A phenylalanine stands on a helix of the target, beside a methionine and a second phenylalanine, forming a hydrophobic patch next to a group of strands and loops. The target is a head-tail adaptor protein from an unclassified Devosia, possibly a single domain of it, and the binder is a nanobody. All structures and outcomes here are computed predictions, untested by experiment.

Target sequence: MRAGSLDRTIEITRTTTAPNPEEPWVPGEPTTSTIATVRAQLMQQSTEEFMRTFGESQEIAVAFRIRYRDDVVLTDQIVYAGTTYDLLEIKEIGRRIGLELRAKAVS

Starting nanobody: QVQLQESGGGLVQPGGSLRLSCAASGSTFGLEIMGWYRQAPGKQRELVAAILTSGRTAYADSVKGRFTISRDNAKNTVYLQMNSLKPEDTAVYYCTALRFSDYRLYWGQGTQVTVSS

Predicted starting complex, target first:
Amino acid sequence: MRAGSLDRTIEITRTTTAPNPEEPWVPGEPTTSTIATVRAQLMQQSTEEFMRTFGESQEIAVAFRIRYRDDVVLTDQIVYAGTTYDLLEIKEIGRRIGLELRAKAVS
Amino acid sequence: QVQLQESGGGLVQPGGSLRLSCAASGSTFGLEIMGWYRQAPGKQRELVAAILTSGRTAYADSVKGRFTISRDNAKNTVYLQMNSLKPEDTAVYYCTALRFSDYRLYWGQGTQVTVSS
Repeated sequence: MRAGSLDRTIEITRTTTAPNPEEPWVPGEPTTSTIATVRAQLMQQSTEEFMRTFGESQEIAVAFRIRYRDDVVLTDQIVYAGTTYDLLEIKEIGRRIGLELRAKAVS
Repeated sequence: QVQLQESGGGLVQPGGSLRLSCAASGSTFGLEIMGWYRQAPGKQRELVAAILTSGRTAYADSVKGRFTISRDNAKNTVYLQMNSLKPEDTAVYYCTALRFSDYRLYWGQGTQVTVSS
């Protein structure tokens, strides 16, 4: 994966809920933080592929490729260009070369 | 920047019709996909219909046969003709547009549609 193709920037965010220390049986308020800001390639797809996905799942999906990292999980989110995306799939590219992150727009 | 302005919402009886409009202004080049989401109280926002610049359309199963999306590419305006309206169509309807080259997704502020006796 060439660095020049990583021409976008995305944030990877994580939401955690800590127990309330005085009432540990009650979930605490969720907290969202940025775990990484990384360079990414925006994977283009044909309009035919886009419309097929829309017709099957009724969602707007996008794929990003980033350099390999081992700390991204499916419950993480991506923020790109003001839109938040839920991760659908994390796919390793090559042998620890990169990740392809497929995600759907949620806001 | 793209600004989307919805109009045409309101109160209508079951079985009635409404036509929503949404005009895009600003840097509107390359808005390949325009469409509509809706969000009912307490529910997640759901995609209702989309239309490409070519005129190709897609619809949610819940609205097929009742809603028709169309667009005027010269005016950067998308329309949603809503027929045979049901109480379950009650929601805020949001216009959306996607610039395909950079996957920038734009949202309108929403227009309320209420279907009630």

Residues are numbered sequentially along each chain, not by an antibody scheme. The phenylalanine is the target's Phe54, and its helical neighbors are Thr47, Phe50 and Met51. The nanobody covers them mainly with CDR2, helped by CDR1, framework Leu47 and Phe100 of CDR3. The rest of CDR3 reaches the target's Leu42, Ile60, Val62, Tyr80 and Ala81. Every mutation is made in the binder, on the best design so far, called the parent.

In trial 1, the Thr53Ser + Ser54Asp + Arg104Ile variant's engagement with the target is predicted to intensify. In CDR2, position 53 has no stable contact before or after, and Asp54 only grazes the target's Thr47. In CDR3, isoleucine replaces arginine against the target's Ala81, a reasonable partner for a nonpolar side chain. The backbone of binder Asp102 gains a hydrogen bond to the target's Arg8, while binder Tyr103 loses one to Gln45. No single mutation can be credited, and all three are carried forward.

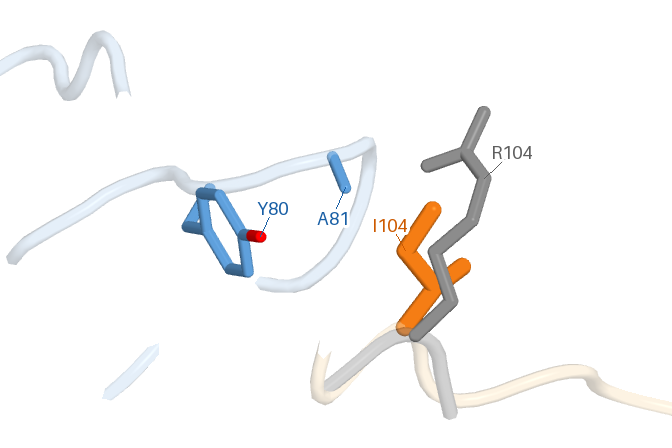
Arg104Ile beside the target's Tyr80 and Ala81, with the old side chain in gray, the new one in orange and target residues in blue. Dashes in these pictures mark polar contacts in a single prediction; only those that persist from model to model count as bonds in the text.

If the parent receives Asp102Glu, as in trial 2, it is expected to bind about as strongly. Both residues hydrogen-bond to the target's Arg8 and Tyr80 through their backbone, which probably explains why a longer acidic side chain matters little. The parent is unchanged.

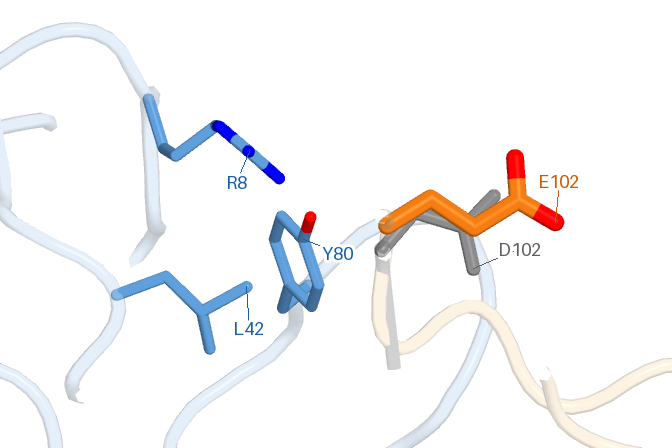
Asp102Glu with the target's Arg8, Leu42 and Tyr80.

Trial 3 examines Phe100Leu + Tyr103Lys + Ile104His. Predicted binding is greatly diminished, and the variant cannot be placed reliably on the target. In the parent, Phe100 lies against the target's Ser46, Thr47 and Phe50, Tyr103 against Leu42, Ala61 and Val62, and Ile104 against Ala81. A charged lysine seems a poor match for the nonpolar surface under position 103, but the three effects cannot be separated. The variant is discarded.

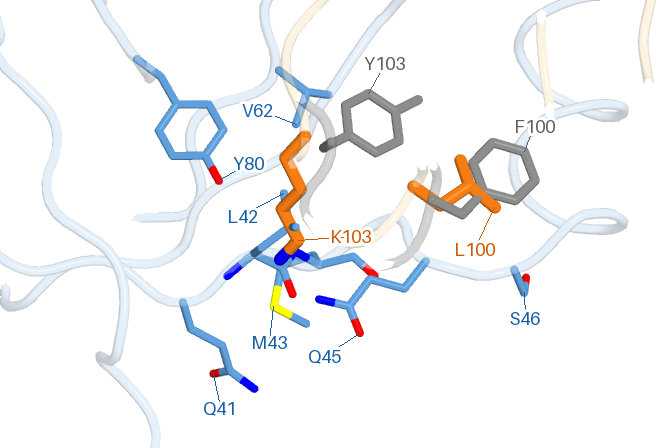
Tyr103Lys and Phe100Leu, overlaid on the parent's pose, near the target's Leu42, Ser46 and Val62.

In trial 4, the modelled engagement of the Ala58Val + Phe100Tyr + Tyr103His variant fades sharply, leaving no dependable pose. Valine adds branching where CDR2 meets the target's Phe54, tyrosine adds a hydroxyl near its Thr47 and Phe50, and histidine shortens the residue over its Leu42 and Val62. Any of these might disturb the fit, and none is kept.

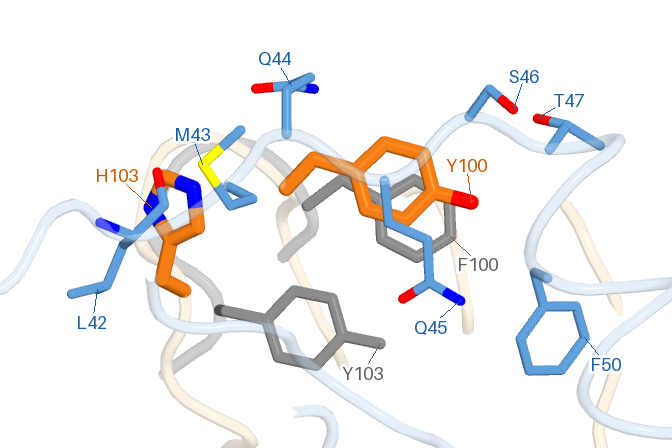
Tyr103His and Phe100Tyr near the target's Leu42, Thr47 and Phe50.

Given Ile104Leu in trial 5, the binder is predicted to bind far less strongly, with no trustworthy placement. Leucine is an isomer of isoleucine and should also suit the target's Ala81. Since even arginine occupies this position in the starting design, the contacts do not explain the loss. Ile104 stays.

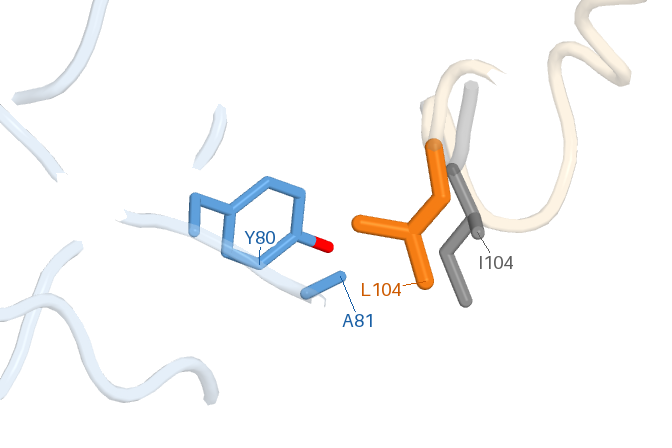
Ile104Leu, overlaid on the parent's pose, beside the target's Tyr80 and Ala81.

Trial 6 examines Phe100Leu alone. Computed binding is enhanced. Leucine keeps the contact with the target's Thr47 but gives up those with Ser46 and Phe50, while Glu32 of CDR1 settles against Thr47. A smaller nonpolar residue may let the loops sit more comfortably on the helix. The result also suggests that the trouble in trial 3 involves position 103 or 104. Leu100 joins the parent.

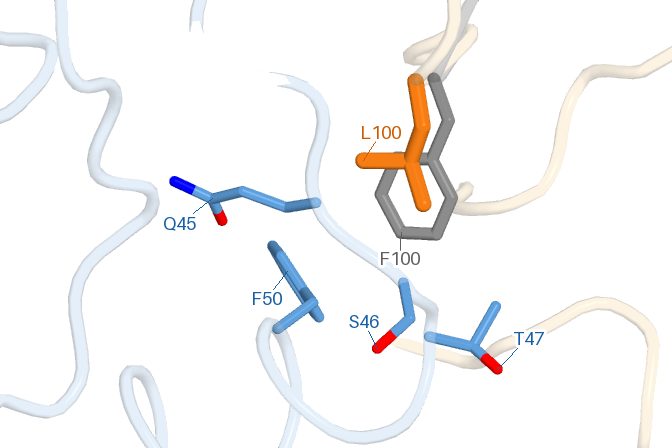
Phe100Leu with the target's Ser46, Thr47 and Phe50.

In trial 7, the Arg56His + Thr57Trp + Tyr59Ser variant's predicted engagement drops steeply, and its position on the target becomes uncertain. The parent's Arg56, in CDR2, forms a salt bridge with the target's Glu48, hydrogen-bonds to Thr47 and rests on Met51. Histidine is shorter and mostly neutral, so it is unlikely to do the same. Binder Thr57 and Tyr59 only brush the target, but large changes in their size could reshape CDR2. The parent stands.

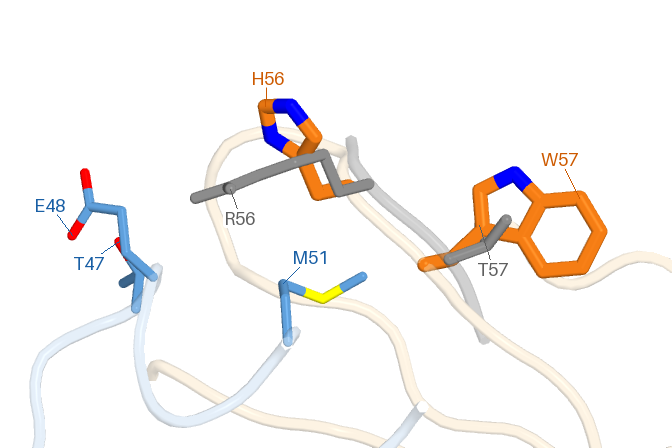
Arg56His and Thr57Trp near the target's Thr47, Glu48 and Met51.

With Leu52Arg + Leu100Arg + Ser101Arg, in trial 8, the binder is expected to bind much more weakly, and no convincing complex emerges. In the parent, Leu52 covers the target's Thr47, Phe50 and Met51, Leu100 touches Thr47, and the backbone of Ser101 hydrogen-bonds to Arg8. Three long cations probably fit badly against a largely nonpolar helix face and near a target arginine. All are dropped.

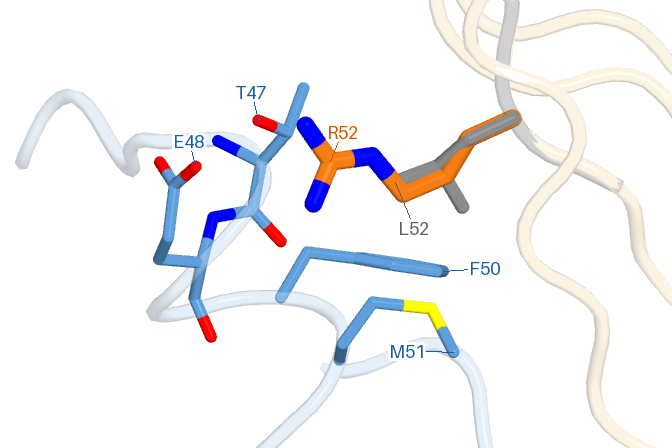
Leu52Arg, overlaid on the parent's pose, with the target's Thr47, Glu48, Phe50 and Met51.

Trial 9 examines Leu105Ala. Predicted binding is severely diminished, with no reliable pose. This CDR3 leucine makes only light contact with the target's Ile60, Thr83, Tyr85 and Ala105, so the size of the effect is unexpected. Its bulk may fill space at the interface or support the loop itself. Leucine is retained.

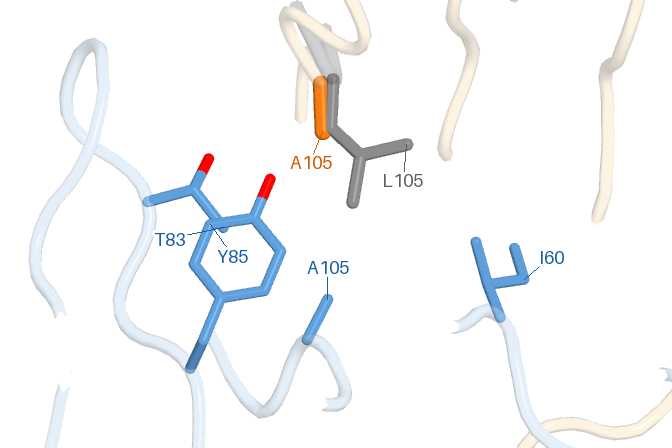
Leu105Ala with the target's Ile60, Thr83, Tyr85 and Ala105.

In trial 10, the Glu32Gln variant's modelled engagement remains steady. The neutral amide loses the glutamate's contact with the target's Thr47, while the backbone of binder Leu105 gains a hydrogen bond to Thr83. Neither the charge nor the contact of this CDR1 residue appears essential. The parent keeps Glu32.

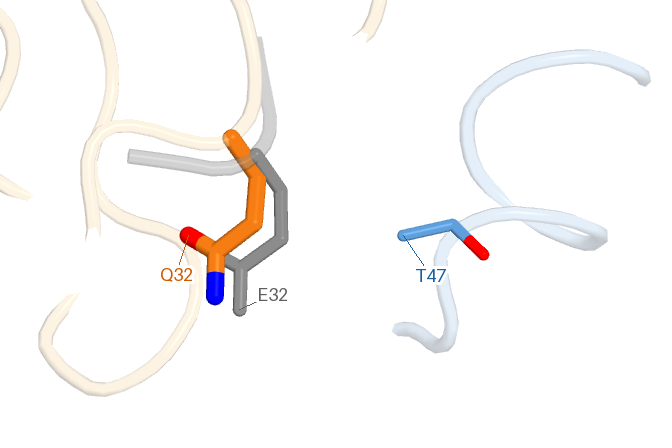
Glu32Gln beside the target's Thr47.

If Asp102Tyr is introduced, as in trial 11, the binder is predicted to bind less strongly. The backbone hydrogen bond to the target's Tyr80 persists and the ring leans on Arg8, but binder Glu32 loses contact with Thr47 and binder Leu52 with Phe50. Since glutamate is tolerated here, an acid may suit the neighborhood of Arg8 better than a bulky ring does. Asp102 remains.

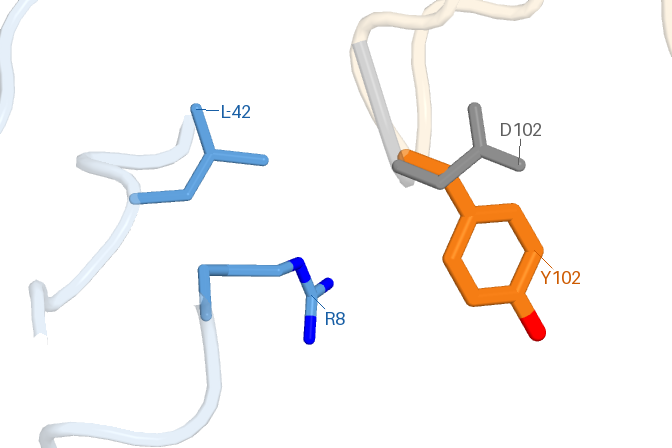
Asp102Tyr with the target's Arg8 and Leu42.

Trial 12 examines Tyr103His alone. Computed binding is enhanced. Tyrosine contacts the target's Leu42, Ile60, Ala61 and Val62 and hydrogen-bonds to the backbone of Ala61. Histidine keeps Leu42 and Val62, gives up the rest and meets Tyr85, while binder Ala50 comes against the target's Phe50. The smaller ring may seat well enough to outweigh the lost hydrogen bond. This histidine is therefore unlikely to be the sole cause of the loss in trial 4, and it is carried forward.

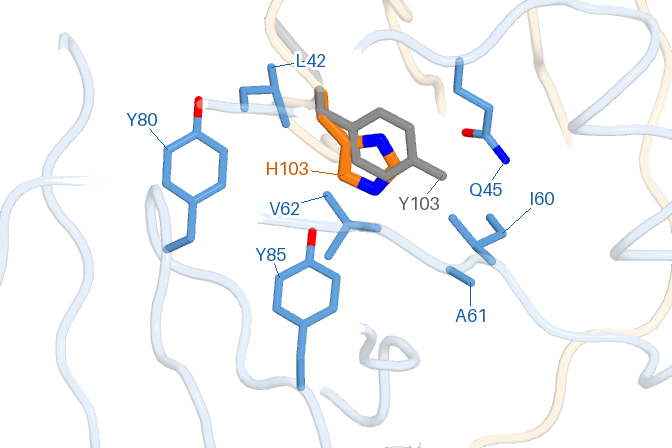
Tyr103His with the target's Leu42, Ile60, Ala61, Val62 and Tyr85.

In trial 13, the predicted engagement of the Glu32Asp + Arg56Ile + Ala58Met variant falls drastically, and the pose is undetermined. Aspartate shortens the residue touching the target's Thr47, isoleucine cannot form the salt bridge with Glu48, and methionine adds bulk over Phe54. Lost charge pairing and crowding are both plausible causes. The parent is unchanged.

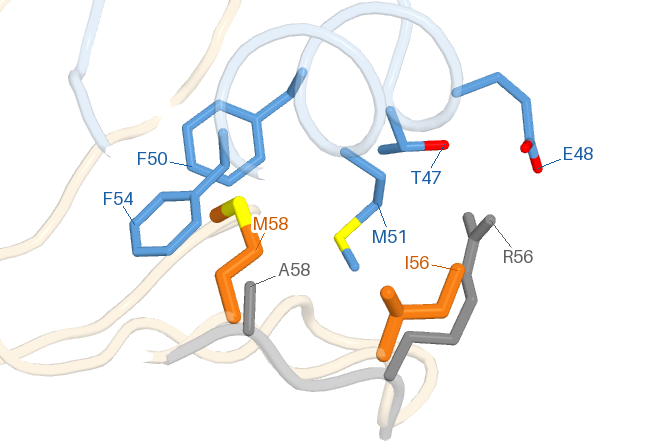
Arg56Ile and Ala58Met, overlaid on the parent's pose, near the target's Glu48, Met51 and Phe54.

Given Leu52Ser in trial 14, the binder is expected to bind far less strongly, again without a credible pose. Leucine spans the target's Thr47, Phe50 and Met51, which a small polar serine cannot do. With the rest of CDR2 as it is, nothing seems to make up for the missing packing. The mutation is not kept.

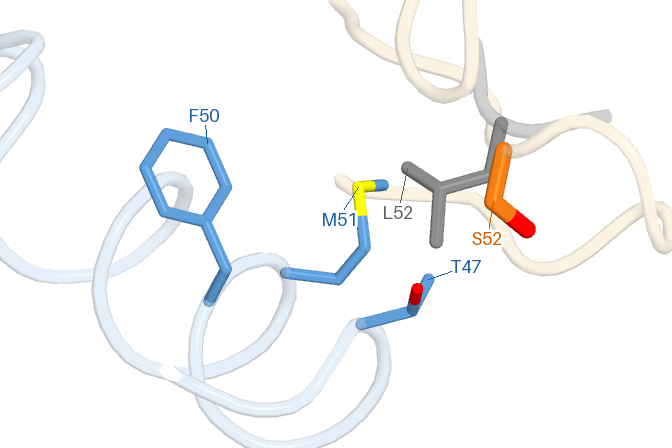
Leu52Ser with the target's Thr47, Phe50 and Met51.

Trial 15 examines Leu52Ser + Arg56Ile + Ala58Met. Predicted binding is enhanced, although each mutation has appeared in a much poorer variant. Ser52 and Ile56 both touch the target's Met51, and the salt bridge is gone. Met58 extends beyond the target's Phe54 to Gly55 and Gln58. Binder Ile33 gains Met51, and binder Leu98 and Leu100 gain Phe50, while binder Glu32 and Tyr37 lose their contacts.

One reading is that shrinking position 52 lets the helix settle into a rearranged nonpolar surface, with positions 56 and 58 compensating for the missing leucine. Trial 13 also carries Glu32Asp, however, so it does not prove that Ile56 and Met58 need the serine. The three mutations enter the parent together.

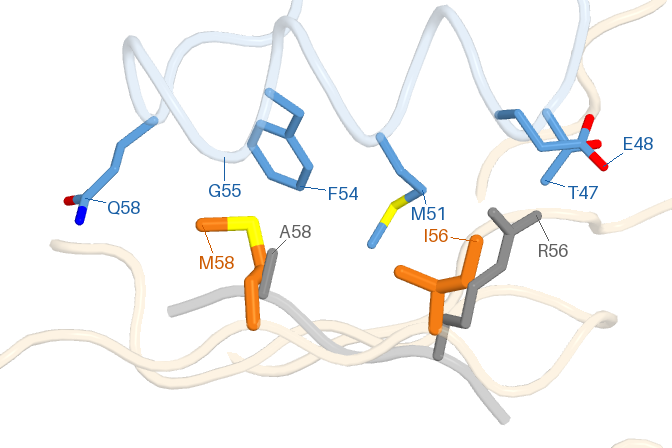
Ala58Met and Arg56Ile with the target's Met51, Phe54, Gly55 and Gln58.

In trial 16, the Ile56Arg + Thr57Val + Leu105Gln variant's modelled engagement fades. The restored arginine touches the target's Glu48 and Met51 without re-forming the salt bridge, and position 57 still only skims Met51. Glutamine makes slighter contact with the target's Ile60 than leucine does. That agrees with trial 9 in suggesting a need for nonpolar bulk at 105, though the mutation is not isolated here. The parent stands.

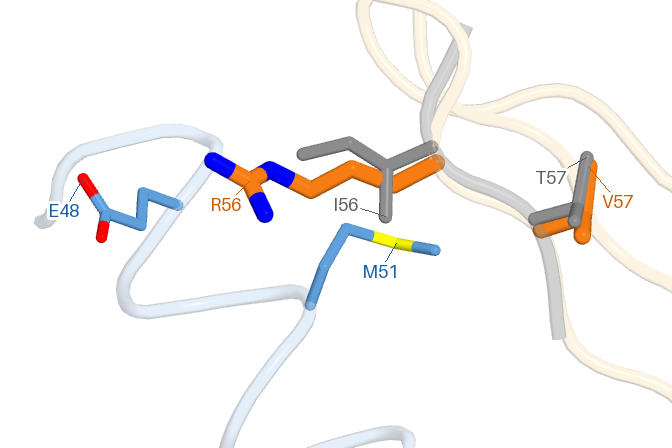
Ile56Arg and Thr57Val near the target's Glu48 and Met51.

With Ser101Glu, in trial 17, the binder is predicted to bind much less strongly and has no well-defined placement. The serine's backbone hydrogen-bonds to the target's Arg8 and Gln44. Glutamate might be expected to pair with Arg8, but a long charged side chain may not fit where the backbone approaches so closely, an idea also compatible with the arginine in trial 8. Ser101 stays.

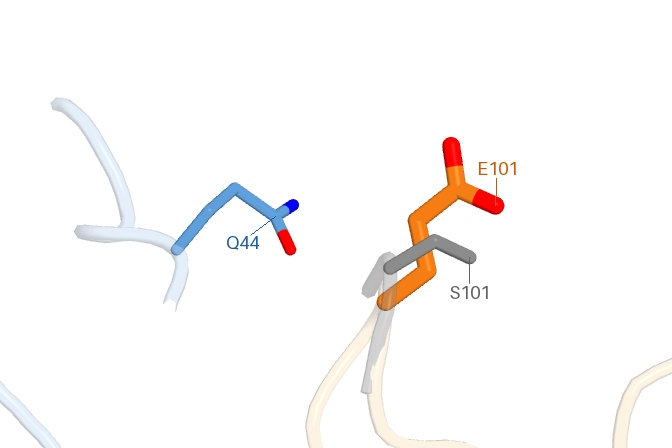
Ser101Glu beside the target's Gln44.

Trial 18 examines Ile56Val + Tyr59Met + Asp102Pro. Computed binding is greatly diminished, and no reliable complex is found. Valine trims the residue on the target's Met51, and methionine replaces a tyrosine that grazes Gln58. Proline restricts the backbone and removes its amide hydrogen at a position that hydrogen-bonds to the target's Tyr80, making it a likely but unproven cause. The variant is discarded.

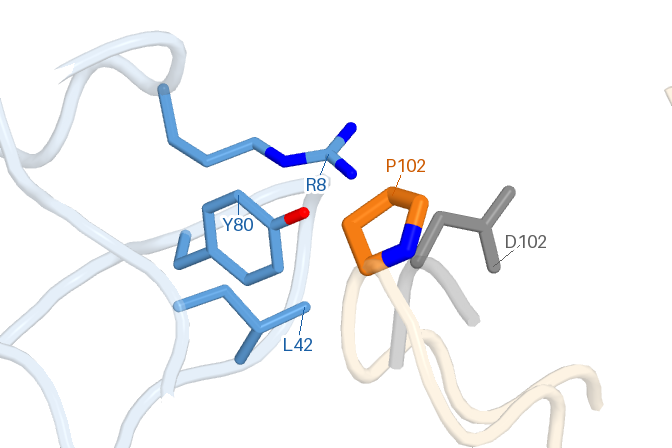
Asp102Pro, overlaid on the parent's pose, with the target's Arg8, Leu42 and Tyr80.

The best design is thus the variant from trial 15, which carries Leu52Ser + Thr53Ser + Ser54Asp + Arg56Ile + Ala58Met + Phe100Leu + Tyr103His + Arg104Ile. It is predicted to bind far better than the starting nanobody, and its interface is modelled with confidence.

Final nanobody: QVQLQESGGGLVQPGGSLRLSCAASGSTFGLEIMGWYRQAPGKQRELVAAISSDGITMYADSVKGRFTISRDNAKNTVYLQMNSLKPEDTAVYYCTALRLSDHILYWGQGTQVTVSS

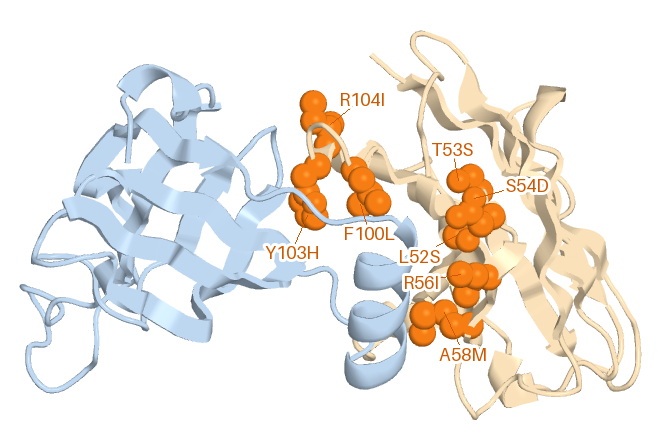
The whole final complex, with the target in pale blue, the binder in pale orange and side chains that differ from the start as orange spheres.

The predictions favor a mostly nonpolar cover for the target's helix. Binder Ile33, Leu98 and Leu100 meet Phe50, with leucine preferred to phenylalanine at 100. Binder Leu47, Ala50 and Met58 meet Phe54, and Ile33, Ser52 and Ile56 meet Met51. Serine at 52 is favored only in the company of Ile56 and Met58, and with that set a salt bridge to the target's Glu48 is dispensable.

On the neighboring strands and loops, the predictions favor a CDR3 whose backbone hydrogen-bonds to the target's Arg8, Gln44 and Tyr80, with a small serine at 101 and an acid at 102. Beyond these, the binder does best with a compact histidine ring at 103 over Leu42, Val62 and Tyr85, isoleucine at 104 on Ala81, and leucine at 105 on Ile60. The predictions argue against glutamate at 101, tyrosine at 102, leucine at 104, alanine at 105 and shrinking position 52 alone, and, less certainly, against long cations on the nonpolar surfaces or proline at 102.